# Designing a minibinder for a Heterodera putative effector protein

The target is a putative effector protein from Heterodera.

Target sequence: MLCANLMRLSLLASAGLYLLLISGTEAQINPDKPMYFRSDSNSLIVAAMNSGADPLAARGTFAGEWEKFQLIKNSDGTISFLSLFNRKYVCADIDRGDRLIANKDWNQVWERFYQVDNADGTISLRANVNNKYVSADQHLPNATLVANRGSIGPWEKFRFYNYEN

Starting binder sequence: QQTDEELDGEVQRNLKHALKQFTAEEFVADFKANAAQTAKFFPPGSKALKDAQARVQKYFDKMVKAFEEQEAAEQ

Predicted complex (target, then binder):
């Protein structure tokens, strides 16, 4: 008797949750498969530059080998990115000006990010080490990725994709 | 190649955060689980895997020692 009313109320309350879930599924990927991410502001693909020796940059025009990452879901609710080219974790490297670099063999605090799902269907990444958002900073060469923003603007928005195979 | 001094610095920086998140036992379990997961993305038996595991083992041994020293100081 009251279950039908609770279900109607749940459906109305979940209209907002349903929109959030739809927004999340637009950004959803299969985390077991290789992925790439595109900077929303310049529409270019994040690459582990110089075979991963240099900071990540949003410059790729196609999803190649430097753009190929494995998403890792951590037990603490964060995510990490393993470059499948050099098999190193992306690090928000405080010693290199908070630039993102695929230079670590281990997955510790500096290699962990909170995924933030935005209302527009984009994703932002908040670095665990300094609590700053990852920016594809268009004032830097090739829109280098840096964990340096206190809030989410256009340069802090990305979209995740799987490779088609 | 990372020097021992550079590695020791990284260990101390990571230890500061790890102490806020983990007991020593929790750190060891989390680290070993992550290392095992990471190994799956290398070609089995590859030199790249062996070399990576050697660097990881050296870091891990230093982290465990650092946790033990912190625990002893708290006694």

All structures and binding effects described here are computed predictions, and none has been measured.

## Round 1

Q: In the binder's second helix, Phe27 rests against target Gln108 and Asn34 against target Asn107. What is the predicted binding outcome of p.Phe27Ser + p.Asn34His?

A: A large reduction, so the starting design stays. The variant cannot be placed reliably on the target. Serine gives up an aromatic surface and histidine may fit poorly beside Asn107, but their effects cannot be separated.

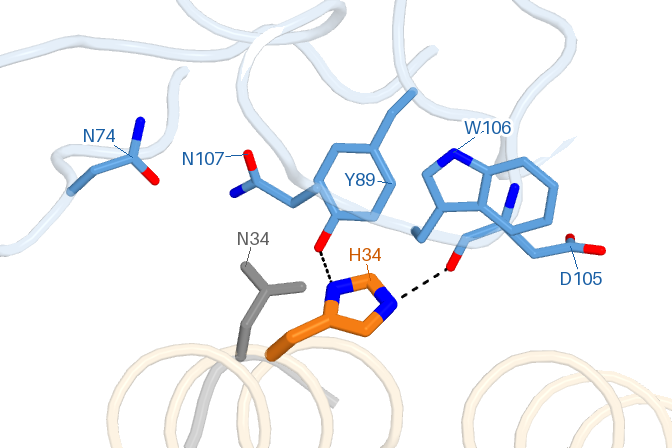
Binder p.Asn34His near target Tyr89, Trp106 and Asn107, with the old side chain gray, the new one orange and target residues blue. The close-ups each come from a single predicted structure, whose polar contacts are dashed; some don't hold up in repeat predictions, and the text doesn't count them.

## Round 2

Q: Binder Ala52, in the third helix, just grazes target Asp105. Is p.Ala52Glu predicted to make this a better binder?

A: No, a far worse one, and it is dropped. Glu52 finds no lasting partner. Binder Asn14 gains contact with target Gln108, but binder Glu10, Phe31 and Phe41 each lose some packing. Placing a negative charge near Asp105 probably causes repulsion that unsettles the wider interface.

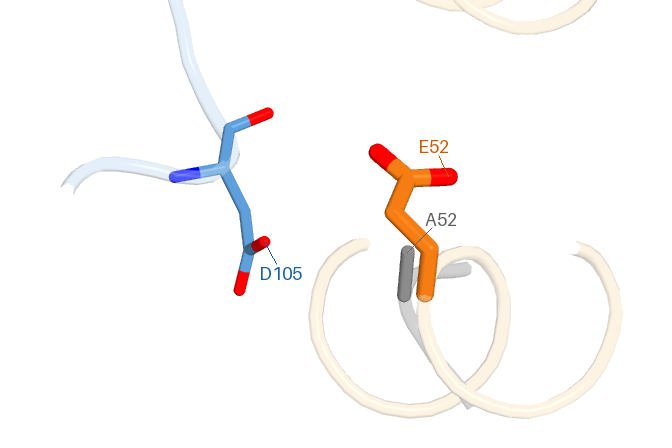
Binder p.Ala52Glu beside target Asp105.

## Round 3

Q: Binder Phe41, in the second helix, lies against target Gln70, Ile72, Leu82 and Leu84, with a backbone hydrogen bond to Arg87. Binder Val56, in the third, touches target Asp105. After p.Phe41Leu + p.Val56Thr, is the binder expected to attach better?

A: No, it is expected to attach less well, and neither mutation is kept. Leu41 retains Gln70, Leu82 and the backbone bond, but loses Ile72 and Leu84. Thr56 only brushes target Asp105 and Trp106, and binder Asp30 loses its hydrogen bond to target Ser75. Thinner packing at either mutated position could be responsible.

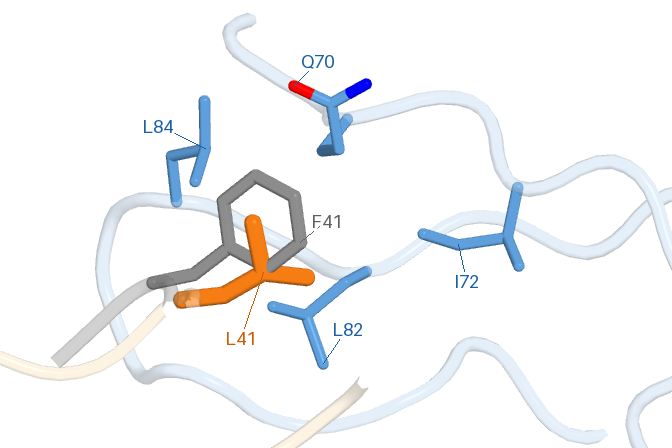
Binder p.Phe41Leu among target Gln70, Ile72, Leu82 and Leu84.

## Round 4

Q: Binder Ala18, in the first helix, has no consistent contact with the target. What is the computed binding outcome of p.Ala18Leu?

A: An improvement, and this becomes the best design so far. Leu18 reaches target Trp110, as does binder Asn14. Meanwhile, binder Arg13 leaves that ring, and binder Glu10 loses its packing with target Lys104 and its hydrogen bond to Trp106. Covering the tryptophan with a longer nonpolar side chain plausibly outweighs those losses.

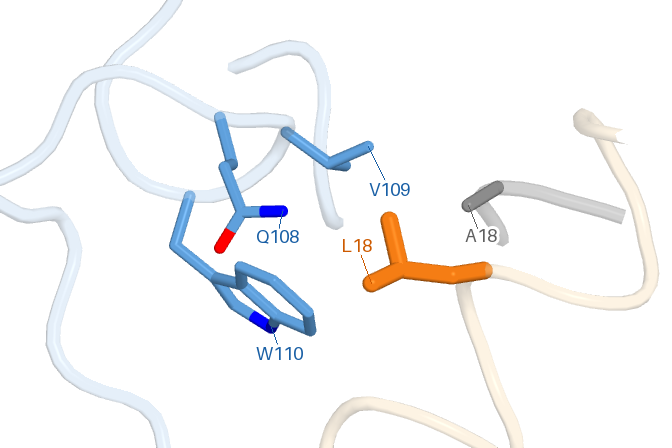
Binder p.Ala18Leu near target Gln108, Val109 and Trp110.

## Round 5

Q: Binder Leu18 now meets target Trp110, while Phe31, in the second helix, lies against target Trp106 and Gln108. Is p.Leu18Val + p.Phe31Asn predicted to make a better binder?

A: No, a worse one, so Leu18 and Phe31 remain. Val18 only skims target Gln108 and Val109, and Asn31 scarcely reaches Gln108. Binder Arg13 returns to Trp110, but binder Tyr59 loses its hydrogen bond to Gln108. Both mutations remove nonpolar bulk beside a tryptophan, and either could explain the decline.

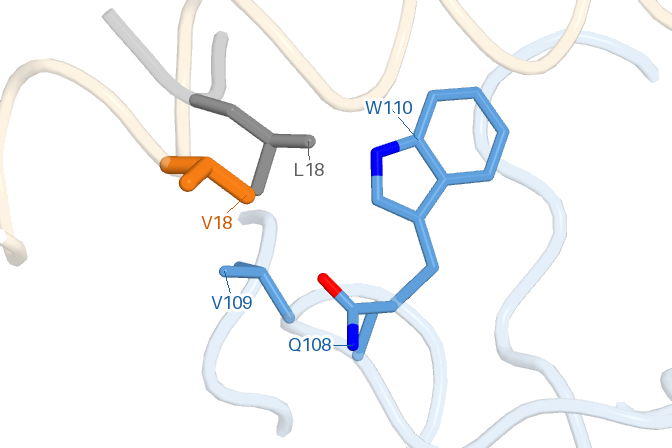
Binder p.Leu18Val near target Gln108, Val109 and Trp110.

## Round 6

Q: Binder Glu10, in the first helix, forms a salt bridge with target Lys104 and touches Trp106. Would you expect the binder to attach better after p.Glu10Arg?

A: No, it is predicted to attach less well, and Glu10 stays. Arg10 makes a salt bridge with target Asp95, but brings positive charge close to Lys104 and leaves Trp106. The new pairing apparently does not repay those costs.

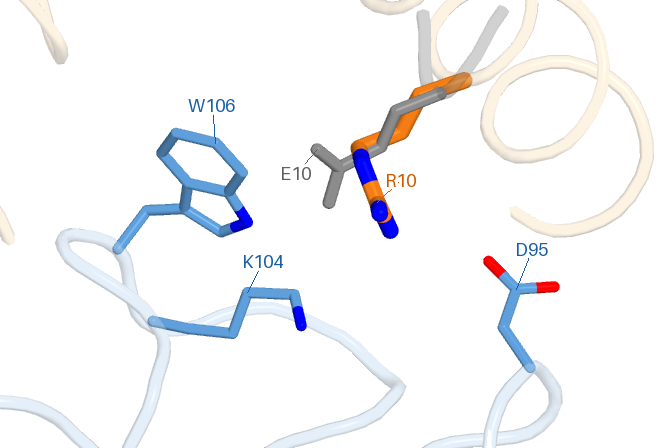
Binder p.Glu10Arg with target Asp95, Lys104 and Trp106.

## Round 7

Q: In the best design so far, binder Phe41 contacts target Gln70, Ile72 and Leu82, and its backbone bonds to Arg87. What is the modelled binding outcome of p.Phe41Trp?

A: No meaningful shift, so Phe41 is retained. Trp41 keeps Gln70, Leu82 and the backbone bond while losing Ile72. Another large aromatic side chain seems to cover this patch adequately, which suggests that the Ile72 contact is not essential.

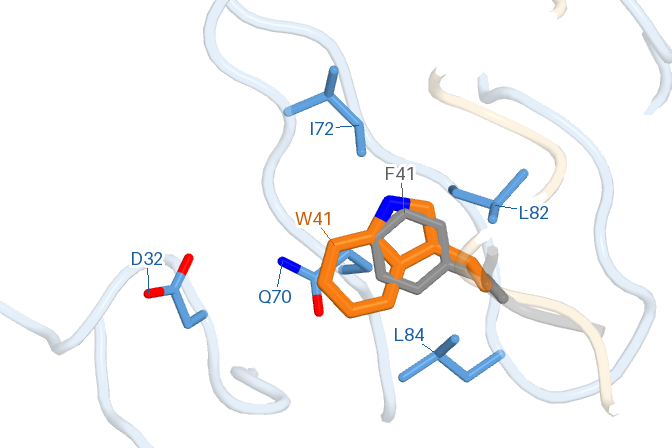
Binder p.Phe41Trp among target Gln70, Ile72, Leu82 and Leu84.

## Round 8

Q: Starting again from binder Phe41, with its ring against target Gln70, Ile72 and Leu82, is p.Phe41Asp predicted to make a better binder?

A: No, a much worse one, and it is discarded. Asp41 keeps only Leu82 and the backbone bond to target Arg87. A small, charged side chain probably leaves this largely nonpolar patch poorly covered, while paying a price for shedding water.

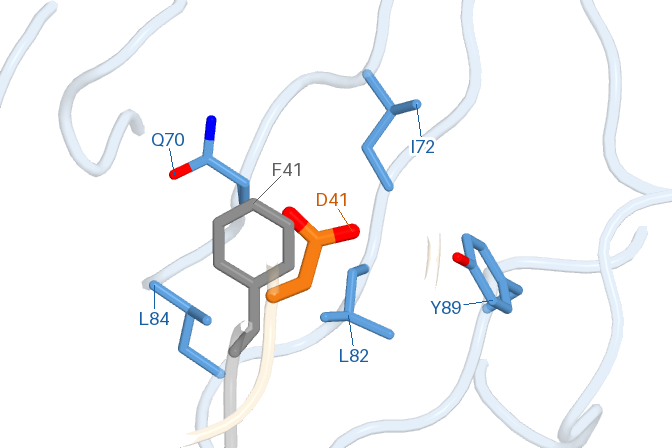
Binder p.Phe41Asp near target Gln70, Ile72, Leu82 and Tyr89.

## Round 9

Q: Binder Ala66, in the third helix, makes no regular contact with the target. After p.Ala66Leu, is the binder expected to attach better?

A: No, the prediction is about as before, and Ala66 stays. Leu66 also finds no partner. Extra nonpolar surface presumably offers little when the target is out of reach.

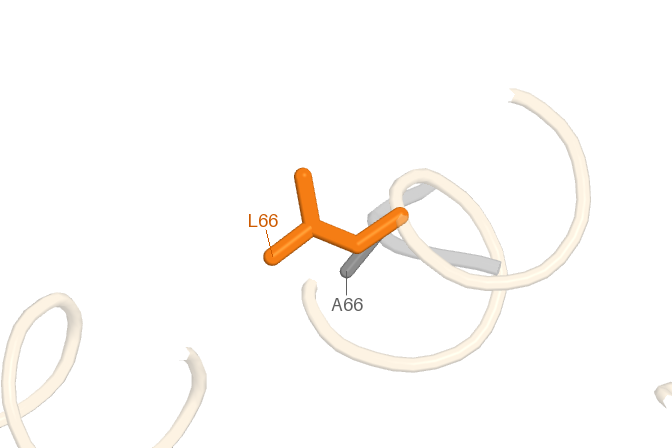
Binder p.Ala66Leu, with no target residue close enough to be drawn.

## Round 10

Q: Binder Asp30, in the second helix, forms a salt bridge with target Arg112. What is the predicted binding outcome of p.Asp30Leu?

A: A large reduction, so Asp30 remains. No dependable bound arrangement emerges. Leucine cannot pair with arginine's charge, which suggests that this salt bridge helps hold the binder in position.

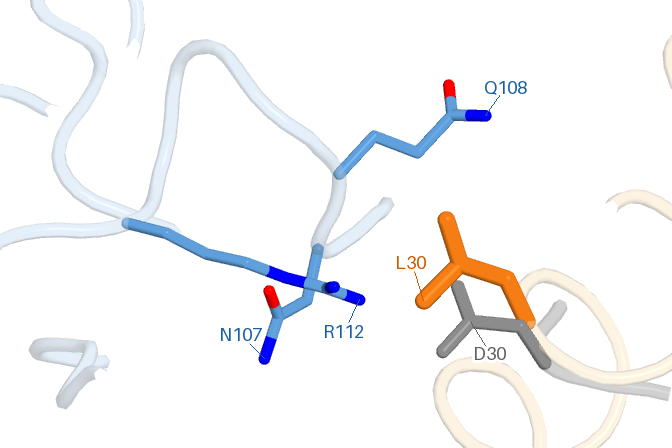
Binder p.Asp30Leu, laid onto the earlier design's pose, near target Asn107, Gln108 and Arg112.

## Round 11

Q: Binder Asn14, in the first helix, touches target Trp110. Binder Thr38, in the second, nestles against target Tyr89 and hydrogen-bonds to it. Is p.Asn14Leu + p.Thr38Met predicted to make a better binder?

A: No, a far worse one, and both mutations are dropped. The binder's position on the target becomes uncertain. Methionine lacks threonine's hydroxyl, making the loss of the Tyr89 bond a plausible cause, but Leu14 may also contribute.

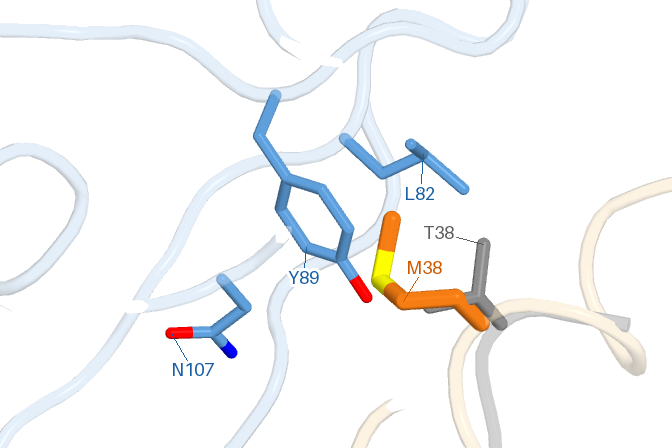
Binder p.Thr38Met, laid onto the earlier design's pose, near target Leu82, Tyr89 and Asn107.

## Round 12

Q: With binder Thr38 still touching and hydrogen-bonding to target Tyr89, would you expect better attachment after p.Thr38Ile alone?

A: No, predicted attachment is much weaker, so Thr38 stays. Ile38 makes only glancing contact with target Leu82, Tyr89 and Asp105, although binder Arg13 gains packing with target Asp95. Isoleucine branches like threonine but is larger and has no hydroxyl. This position therefore seems to need a compact hydrogen-bonding side chain, consistent with the methionine result.

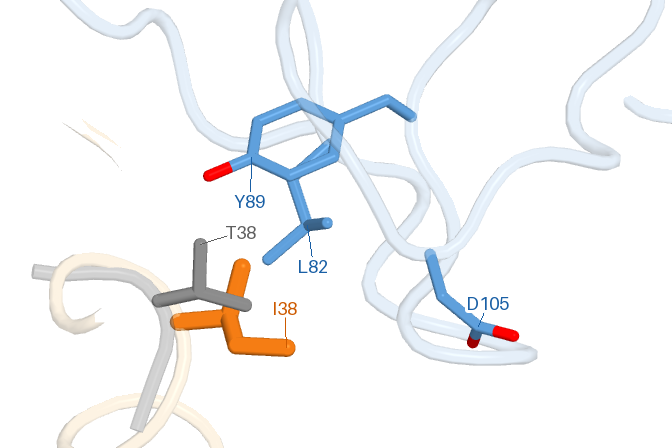
Binder p.Thr38Ile near target Leu82, Tyr89 and Asp105.

## Round 13

Q: Binder Glu10 pairs with target Lys104 and touches Trp106, while binder Phe42, in a loop, leans on target Arg87. What is the computed binding outcome of p.Glu10Ala + p.Phe42Tyr?

A: A large reduction, and neither is carried forward. Tyr42 preserves the Arg87 contact, but Ala10 loses the salt bridge and hardly reaches Trp106. Binder Asn14, His17 and Leu18 all leave target Trp110, while binder Arg13 gains it and binder Leu7 meets Trp106. Losing Glu10 may let the first helix shift, though an effect of Tyr42 cannot be excluded.

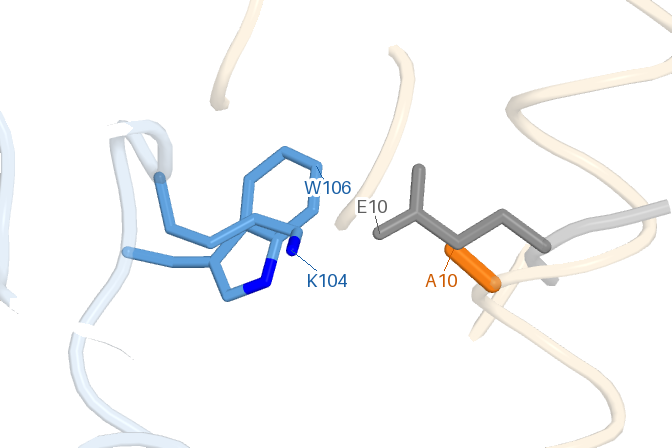
Binder p.Glu10Ala beside target Lys104 and Trp106.

## Round 14

Q: Binder Glu10 again starts out paired with target Lys104 and against Trp106. Is p.Glu10Asp predicted to make a better binder?

A: No, a worse one, so Glu10 is kept. Asp10 still touches Trp106, but loses the salt bridge and sits near the like charge of target Asp95. Aspartate is one carbon shorter than glutamate, so reach appears to matter here as well as charge.

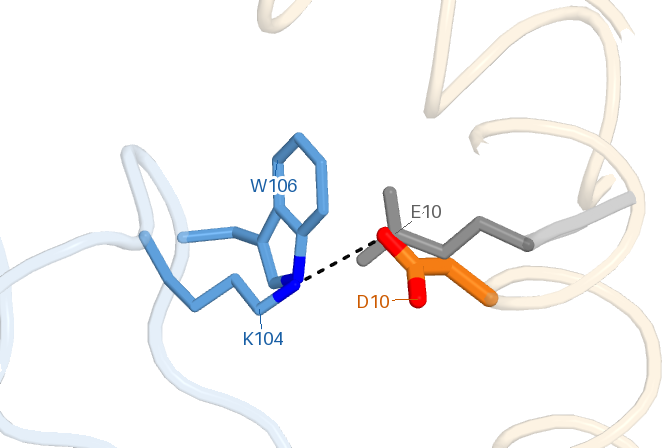
Binder p.Glu10Asp beside target Lys104 and Trp106.

## Round 15

Q: Binder Leu7, in the first helix, has no persistent target contact in the best design so far. After p.Leu7Phe, is the binder expected to attach better?

A: No, it is expected to attach about as before, and Leu7 remains. Phe7 merely brushes target Trp106, probably too lightly for the aromatic rings to gain much from each other.

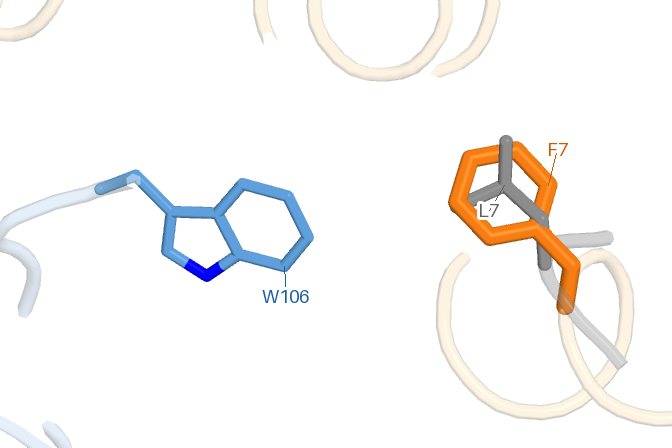
Binder p.Leu7Phe near target Trp106.

## Round 16

Q: Binder Asn14 rests against target Trp110, and binder Ala52 grazes target Asp105. What is the predicted binding outcome of p.Asn14Arg + p.Ala52His?

A: An improvement, and both mutations join the best design so far. Arg14 keeps the Trp110 contact and adds a salt bridge with target Glu111, despite the nearby positive charge of Lys104. His52 sits against Asp105 and hydrogen-bonds to it, while binder Leu7 regains target Trp106. Each new side chain complements an acidic target residue, a likely reason for the gain, but neither is tested alone.

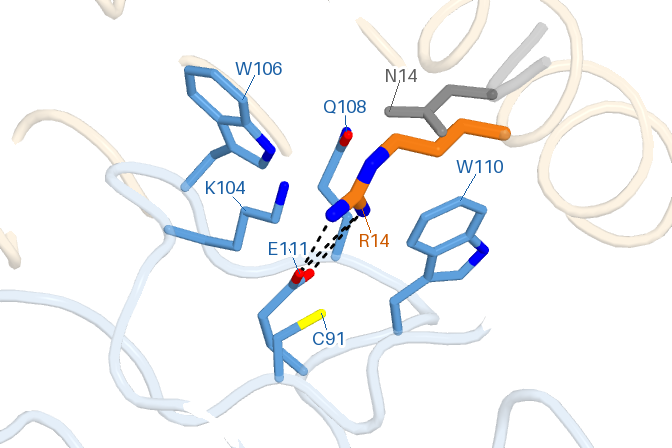
Binder p.Asn14Arg near target Lys104, Trp110 and Glu111.

## The final design

The best design overall comes from round 16 and carries p.Asn14Arg + p.Ala18Leu + p.Ala52His. It is predicted to bind far better than the starting design, with a confidently modelled interface.

Final binder sequence: QQTDEELDGEVQRRLKHLLKQFTAEEFVADFKANAAQTAKFFPPGSKALKDHQARVQKYFDKMVKAFEEQEAAEQ

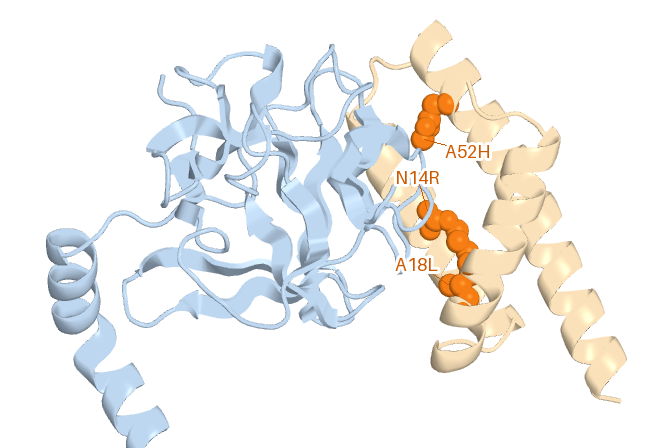
The whole final complex, with the target pale blue, the binder pale orange and side chains that differ from the start as orange spheres.

## What this target wants from a binder

The predictions favor a binder that covers the target's loop from Asp105 to Arg112 and the neighboring strands. In the first helix, binder Glu10, Arg13, Arg14 and His17 gather around target Trp110. The first three also form salt bridges with target Lys104, Asp95 and Glu111, respectively. Position 10 favors glutamate, apparently for both charge and length. Leucine is favored over alanine at position 18, although its own Trp110 contact does not persist in the final model.

In the second helix, the predictions favor an acid at 30 for target Arg112, a compact hydroxyl-bearing side chain at 38 for Tyr89, and a large aromatic at 41 for the patch around Leu82. Binder Asn34 bonds to the backbone of target Asn107, and Phe42 in the following loop meets target Arg87, though neither is tested alone.

In the third helix, binder His52, Arg55 and Val56 surround target Asp105, which appears to suit hydrogen-bond donors and positive charge. Binder Tyr59 contacts target Trp106 and Gln108.

The predictions argue against acids at binder positions 41 and 52, nonpolar replacements at 30 and 38, and shortening or reversing the charge of Glu10. Extra bulk at 7 or 66, where it finds little or nothing to touch, brings no predicted benefit.